# Fitting a nanobody to a charged helical face of a HEAT repeat protein

A surface that mixes charged and aliphatic side chains poses a double problem: a binder must cover the hydrocarbon without leaving the neighbouring charges deprived of both water and partners. The target here, a HEAT repeat domain-containing protein, presented such a site, largely helical, with leucines, isoleucines and valines lying among glutamates and lysines. The binder was a nanobody (VHH).

Target sequence: MVNIGEDRELLKELREITKNKEIWNVVINEVAAKLNENHSDDVKAKVLWLLGEMGLNHPLEVEKYVADIASYLHDDCSKLRERSVNALGRIGRADKHLIVPYLDKIMEMRKNNVEFVFIA

Starting nanobody: QVQLQESGGGLVQAGGSLRLSCAASGSILRFLGMGWYRQAPGKEREFVAGISITGTTSYADSVKGRFTISRDNDTVYLQMNSLKPEDTAVYYCAAGFRSGSFREEDFAYWGQGTQVTVSS

Residues are numbered sequentially along each chain, without an antibody numbering scheme. All structures and outcomes described were computed rather than measured, and real binding may differ.

In the starting model, the binder's CDR1 placed R30 against target N20, and L32 against target E13, I17 and V27. In CDR2, I53 met target E16, while T54 and T56 hydrogen-bonded to target E9. In CDR3, F97 covered target I23, V26 and V27, and both R98 and S99 engaged target E30. Each variant was made from the best design so far, called the baseline, and compared with it.

## S99F

Replacing serine with phenylalanine at position 99 of CDR3 raised predicted affinity. The serine had reached only target E30, through packing and a backbone hydrogen bond. The phenylalanine lay among target L10, L14, I17 and V31 and also touched E13, E30 and K34, while binder G100 gained a backbone hydrogen bond to target E13. The ring probably filled a hydrophobic recess that serine had left vacant. S99F was carried forward.

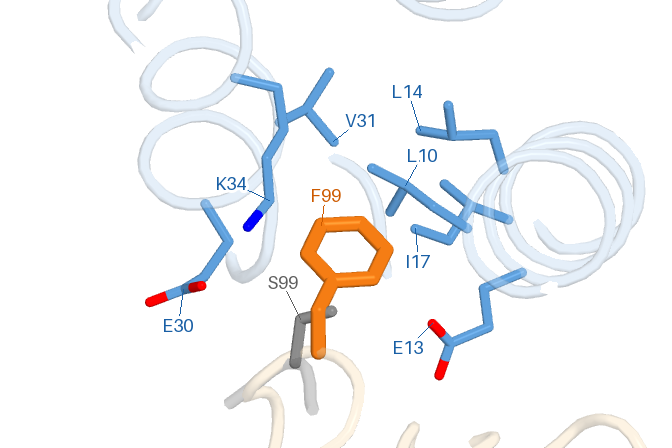
S99F, with the old side chain in gray, the new one in orange, and target residues L10, E13, L14, I17, E30, V31 and K34 in blue. Here and below, any dashes link polar atoms that lie close in one sampled model; some don't hold up in repeat predictions, and the text doesn't count them.

## F99I

With F99I, predicted affinity was essentially unchanged. Isoleucine retained contact with target L10, E13, I17, E30 and K34 and made a backbone hydrogen bond to E30, although it fell short of L14 and V31. An aliphatic group could apparently do the ring's job, suggesting that nonpolar bulk mattered more than aromaticity. The baseline kept F99.

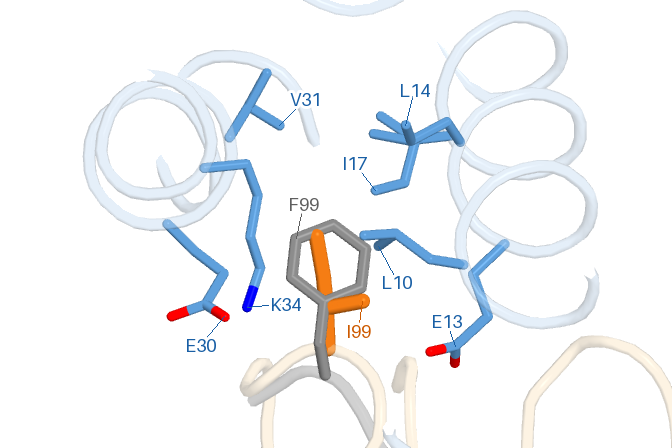
F99I among target residues L10, E13, L14, I17, E30, V31 and K34.

## L32M

The CDR1 edit L32M was strongly disfavored by the calculation. Leucine had rested on target I17, whereas the methionine variant could not be placed reliably on the target. Both side chains are hydrophobic, so the loss may reflect shape, methionine being longer, unbranched and more flexible. L32 stayed.

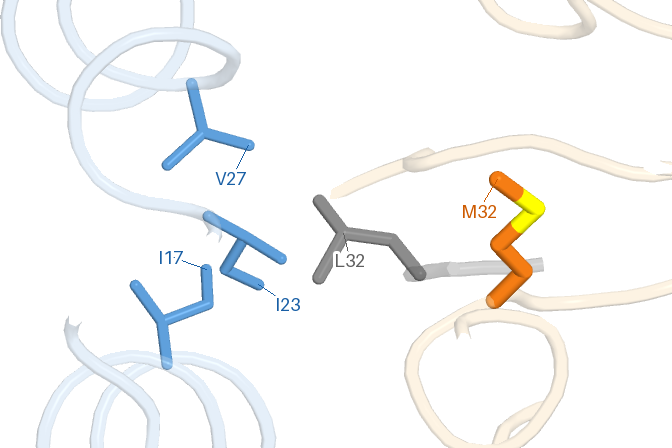
L32M with target residues I17, I23 and V27.

## I53V

Shortening a CDR2 side chain through I53V lowered predicted affinity. Isoleucine and valine both leaned on target E16, so the contacts did not explain the difference. Valine, with one carbon fewer, may simply have covered less surface. The edit was dropped.

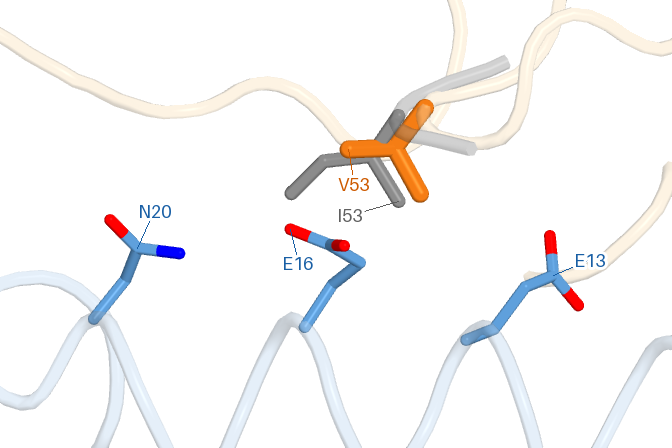
I53V with target residues E13, E16 and N20.

## T54S

The modelled interface improved with T54S, also in CDR2. Threonine had hydrogen-bonded to target E9 and touched K12 and E13; serine preserved the bond and the K12 contact. Elsewhere, binder T56 settled against target E9, and binder F97 lost contact with target I23. Removing a methyl group while keeping the hydroxyl plausibly let the loop sit more comfortably against the helix. T54S joined S99F in the baseline.

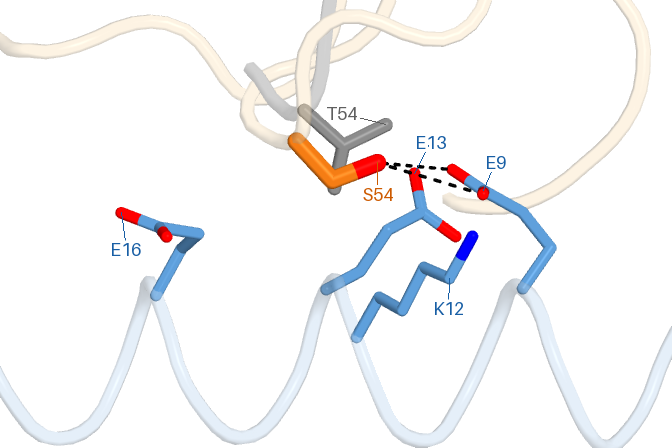
T54S beside target residues E9, K12, E13 and E16.

## G100F

Predicted affinity was lower for G100F, in CDR3. Glycine had only grazed target E13, and phenylalanine spread over E9, L10 and E13. However, binder S52 and S54 exchanged their hydrogen bonds to target E9 for bonds to E13, and binder T56 no longer pressed against E9. The ring may have competed with CDR2 for room around that glutamate, costing more than its added contact returned. G100 was retained.

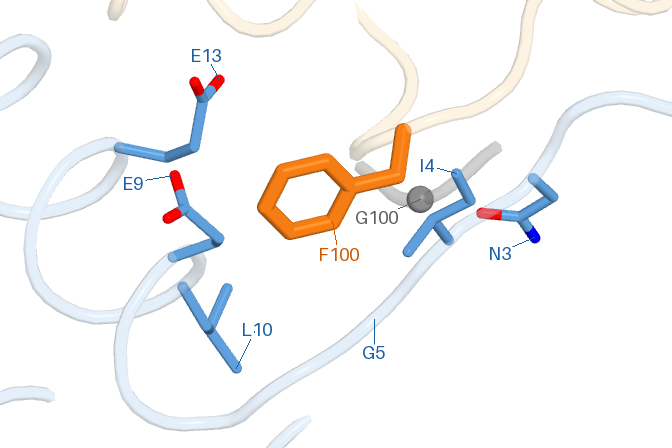
G100F with target residues N3, I4, G5, E9, L10 and E13.

## L32F

Introducing a ring into CDR1 through L32F sharply reduced predicted affinity. In this baseline, leucine touched target I17 and V27; with phenylalanine, no dependable binding geometry emerged. Taken with L32M, the result suggested a closely fitted space where hydrophobicity alone was insufficient. Leucine remained.

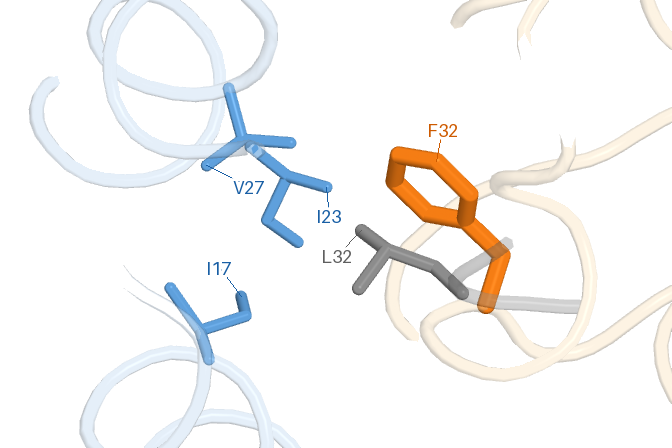
L32F with target residues I17, I23 and V27.

## I53L

The calculation was about neutral toward I53L. Isoleucine had lain against target E13 and E16, while leucine kept the E16 contact and made a backbone hydrogen bond to E13. Binder S52 and S54 moved their hydrogen bonds from target E9 to E13, and binder R30 reached target I23. An isomer of the same size thus seemed adequate, and a switch of CDR2 hydrogen bonds between glutamates was not necessarily costly. The baseline kept I53.

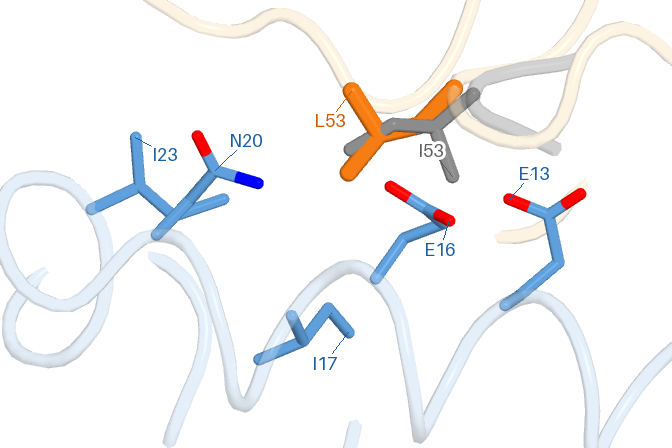
I53L with target residues E13, E16, I17, N20 and I23.

## F99Y

Adding a hydroxyl through F99Y made the modelled interface deteriorate severely. Phenylalanine had occupied the recess lined by target L10, L14, I17 and V31, and in this baseline it also made a backbone hydrogen bond to target E30. The tyrosine variant had no trustworthy placement. A likely reason is that its hydroxyl would have had to shed water and enter a tight, nonpolar space without a partner. The edit was discarded.

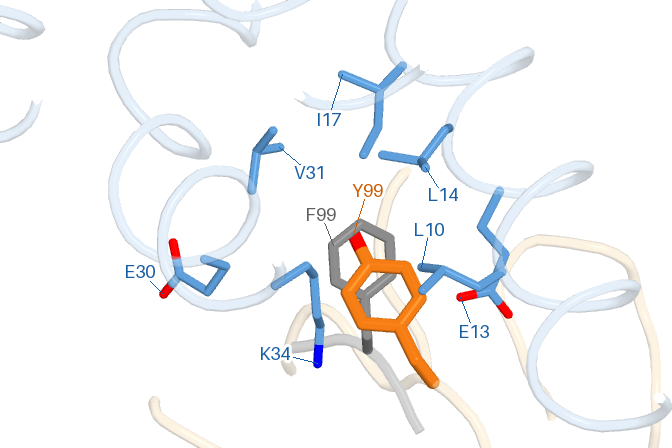
F99Y among target residues L10, E13, L14, I17, E30, V31 and K34.

## F99R

Predicted affinity was far lower with F99R. The broad contact made by phenylalanine gave way to a complex too uncertain to interpret. Although target E13 and E30 offered negative charge nearby, arginine presumably suited the aliphatic lining poorly, since a guanidinium group is expensive to bury. F99 stayed in the baseline.

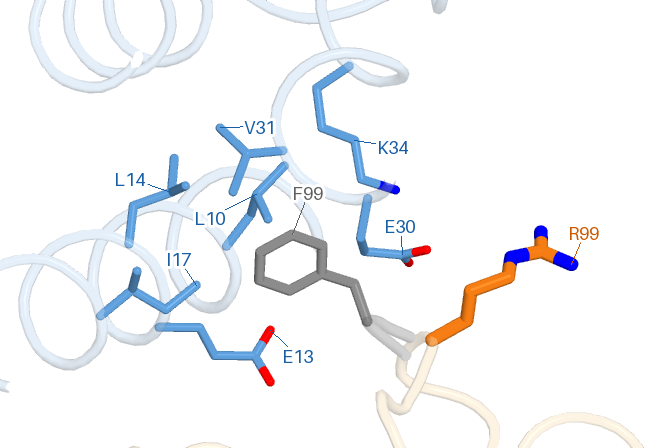
F99R, with the variant laid onto the earlier design's pose, among target residues L10, E13, L14, I17, E30, V31 and K34.

## S54N

The CDR2 edit S54N was heavily disfavored by the calculation. Like serine, asparagine hydrogen-bonded to target E9 and touched K12, and it also met E13, but binder S52 lost its bond to E9. These modest changes did not fully explain so large a penalty. The bulkier amide may have crowded the loop, in keeping with the preference for serine over threonine. S54 was kept.

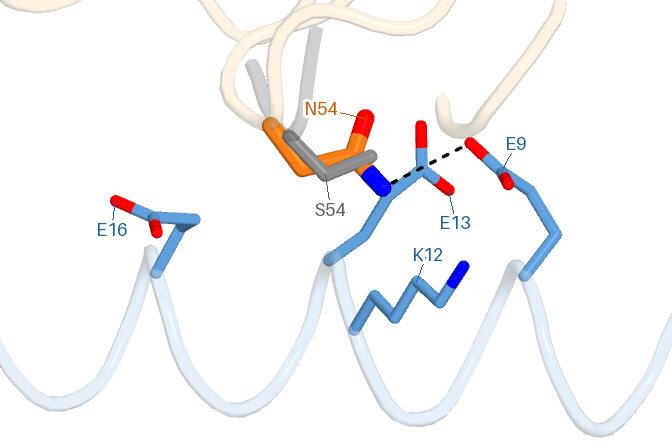
S54N beside target residues E9, K12, E13 and E16.

## S54Y

With S54Y, predicted affinity fell steeply. Serine had held its hydroxyl against target E9, next to K12, whereas the tyrosine variant found no convincing position on the target. Tyrosine carries its hydroxyl at the far end of a rigid ring, and probably could neither reproduce the short-range bond nor fit the available space. The baseline was unchanged.

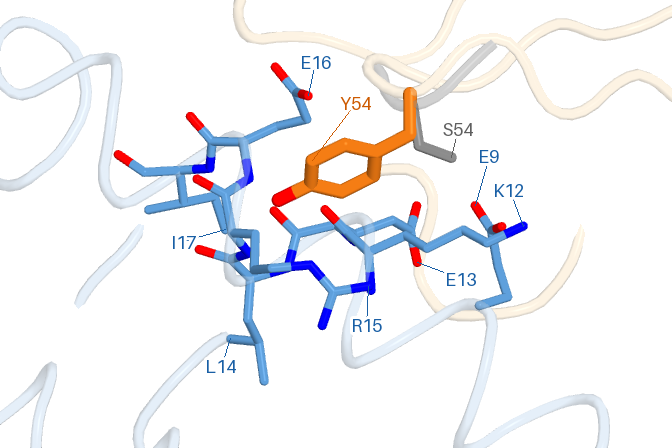
S54Y, with the variant superimposed on the earlier design's pose, near target residues including E9, K12, E13 and E16.

## R30V

The CDR1 edit R30V was favored by the calculation. Arginine and valine both touched N20, in a target loop, and with valine present binder F97 regained its contact with target I23. Arginine had formed no salt bridge here, so a compact side chain may have supplied similar packing without the cost of restraining a long, charged one. R30V was carried forward with T54S and S99F.

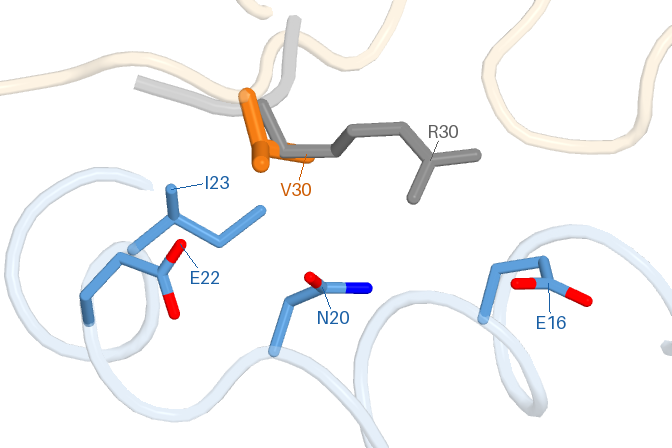
R30V with target residues E16, N20, E22 and I23.

## R98Q

Removing a positive charge from CDR3 through R98Q gave much lower predicted affinity. Arginine had formed a salt bridge with target E30, and the glutamine variant yielded no reliable arrangement of the two proteins. A neutral amide can donate hydrogen bonds, but it apparently could not replace the charge and reach of arginine. R98 was retained.

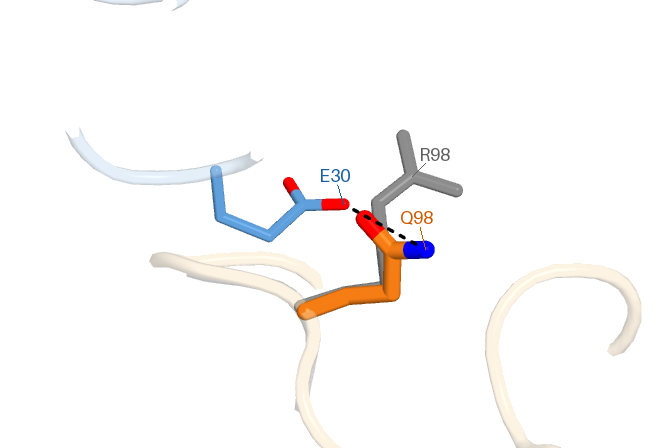
R98Q with target residue E30.

## R98N

The modelled interface deteriorated greatly with R98N. The salt bridge to target E30 vanished, and asparagine made no persistent contact with the target. Binder G100 gained a backbone hydrogen bond to target E13, but in CDR2, S52 and S54 lost their bonds to target E9 and I53 drew away from E13. Both edits at position 98 were consistent with an ion pair that helped orient the whole nanobody. Arginine stayed.

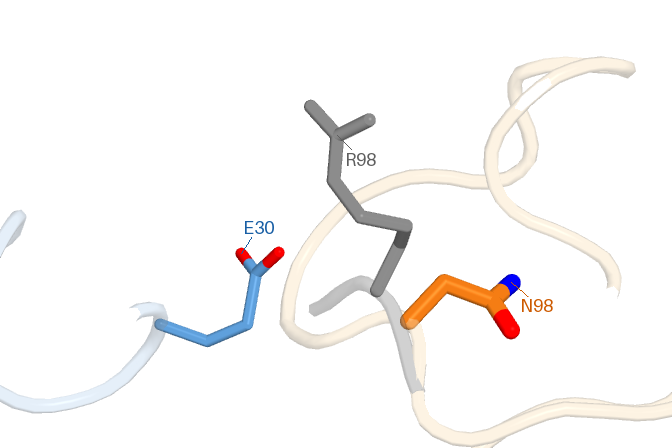
R98N with target residue E30.

## S54K

Placing lysine in CDR2 through S54K lowered predicted affinity. In this baseline, serine bonded to target E9 and touched K12 and E13. Lysine formed no salt bridge with E9. Instead, the nanobody adopted a different pose, in which K54 hydrogen-bonded to the backbone of target E22 and lay against E22 and I23. The long side chain probably did not fit the original location, so the milder penalty relative to asparagine or tyrosine was no evidence of room there. The edit was not adopted.

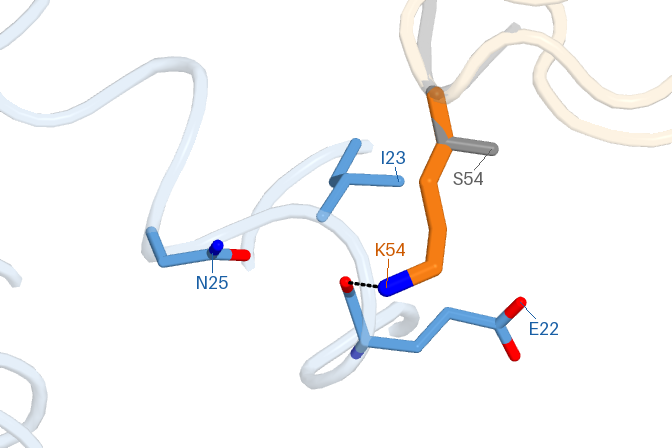
S54K, with the old binder laid onto the new pose, near target residues E22, I23 and N25.

## I53A

Trimming position 53 to a methyl group, I53A, was strongly disfavored by the calculation. Isoleucine had covered parts of target E13 and E16, while the alanine variant could not be positioned with any certainty. Across this position, leucine matched isoleucine, valine did worse and alanine much worse. The trend suggested a need for enough hydrocarbon to lie along the methylene groups of the glutamates. I53 remained.

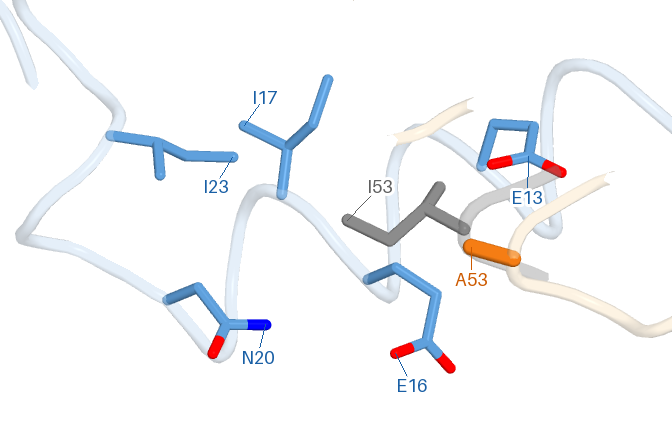
I53A with target residues E13, E16, I17, N20 and I23.

## G100Y

The CDR3 edit G100Y left predicted affinity about where it was. Where glycine had only brushed target E13, tyrosine made a backbone hydrogen bond to it and rested on target E6 and E9. Binder S54 lost its contact with E13, but the CDR2 hydrogen bonds to E9 survived, unlike those of S52 and S54 in G100F. The more polar ring may have been easier to accommodate on this acidic edge. It brought no net gain, and glycine was kept.

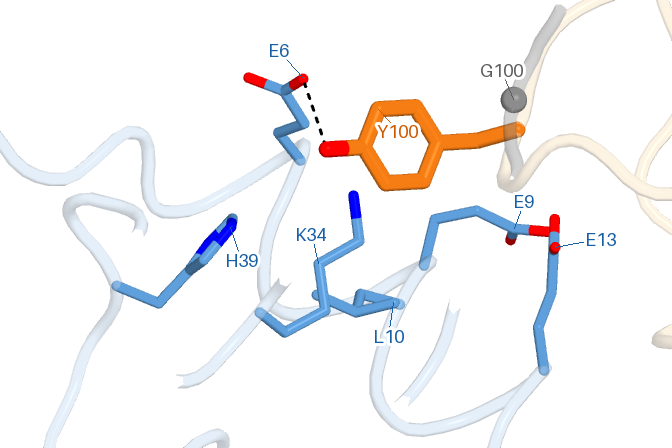
G100Y with target residues E6, E9, L10, E13, K34 and H39.

## R30V, T54S and S99F together

The best design overall combined R30V, T54S and S99F, an edit in each CDR. Its predicted affinity was far higher than that of the starting nanobody, and its interface was modelled with confidence.

Final nanobody: QVQLQESGGGLVQAGGSLRLSCAASGSILVFLGMGWYRQAPGKEREFVAGISISGTTSYADSVKGRFTISRDNDTVYLQMNSLKPEDTAVYYCAAGFRFGSFREEDFAYWGQGTQVTVSS

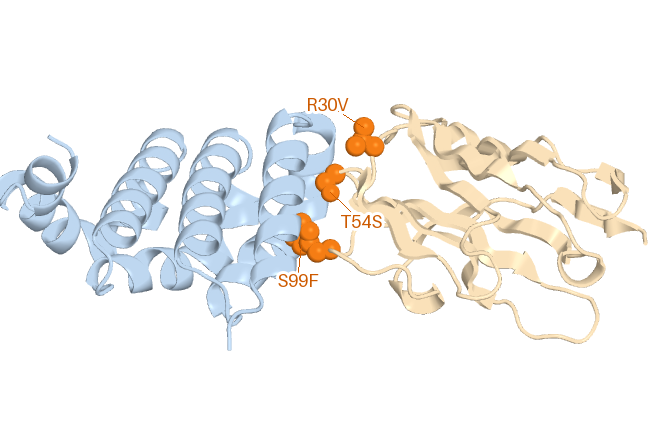
The whole final complex, with the target in pale blue, the binder in pale orange, and the side chains changed by R30V, T54S and S99F as orange spheres.

## What this target wants from a binder

The predictions favored a nonpolar core with specific polar partners around it. In CDR3, that meant phenylalanine or isoleucine at position 99, facing the recess around target L10 and I17, and arginine at 98, paired with target E30. In CDR1, they favored leucine at 32 against target I17 and V27, and valine over arginine at 30 beside target N20. In CDR2, they favored isoleucine or leucine at 53 along target E13 and E16, and the small hydroxyl side chain of serine at 54, bonded to target E9.

Other binder residues completed the modelled interface: F97 on target I23, V26 and V27, I28 on target V26, and S52 and T56 bonded to target E9. These were never edited, so their preferences remained untested.

The predictions argued against tyrosine or arginine at binder position 99, neutral amides at 98, methionine or phenylalanine at 32, shorter side chains at 53 and larger ones at 54. At 100, glycine sufficed, tyrosine added nothing and phenylalanine was disfavored. Added bulk improved the modelled interface only where a nonpolar side chain appeared to fill an empty nonpolar space.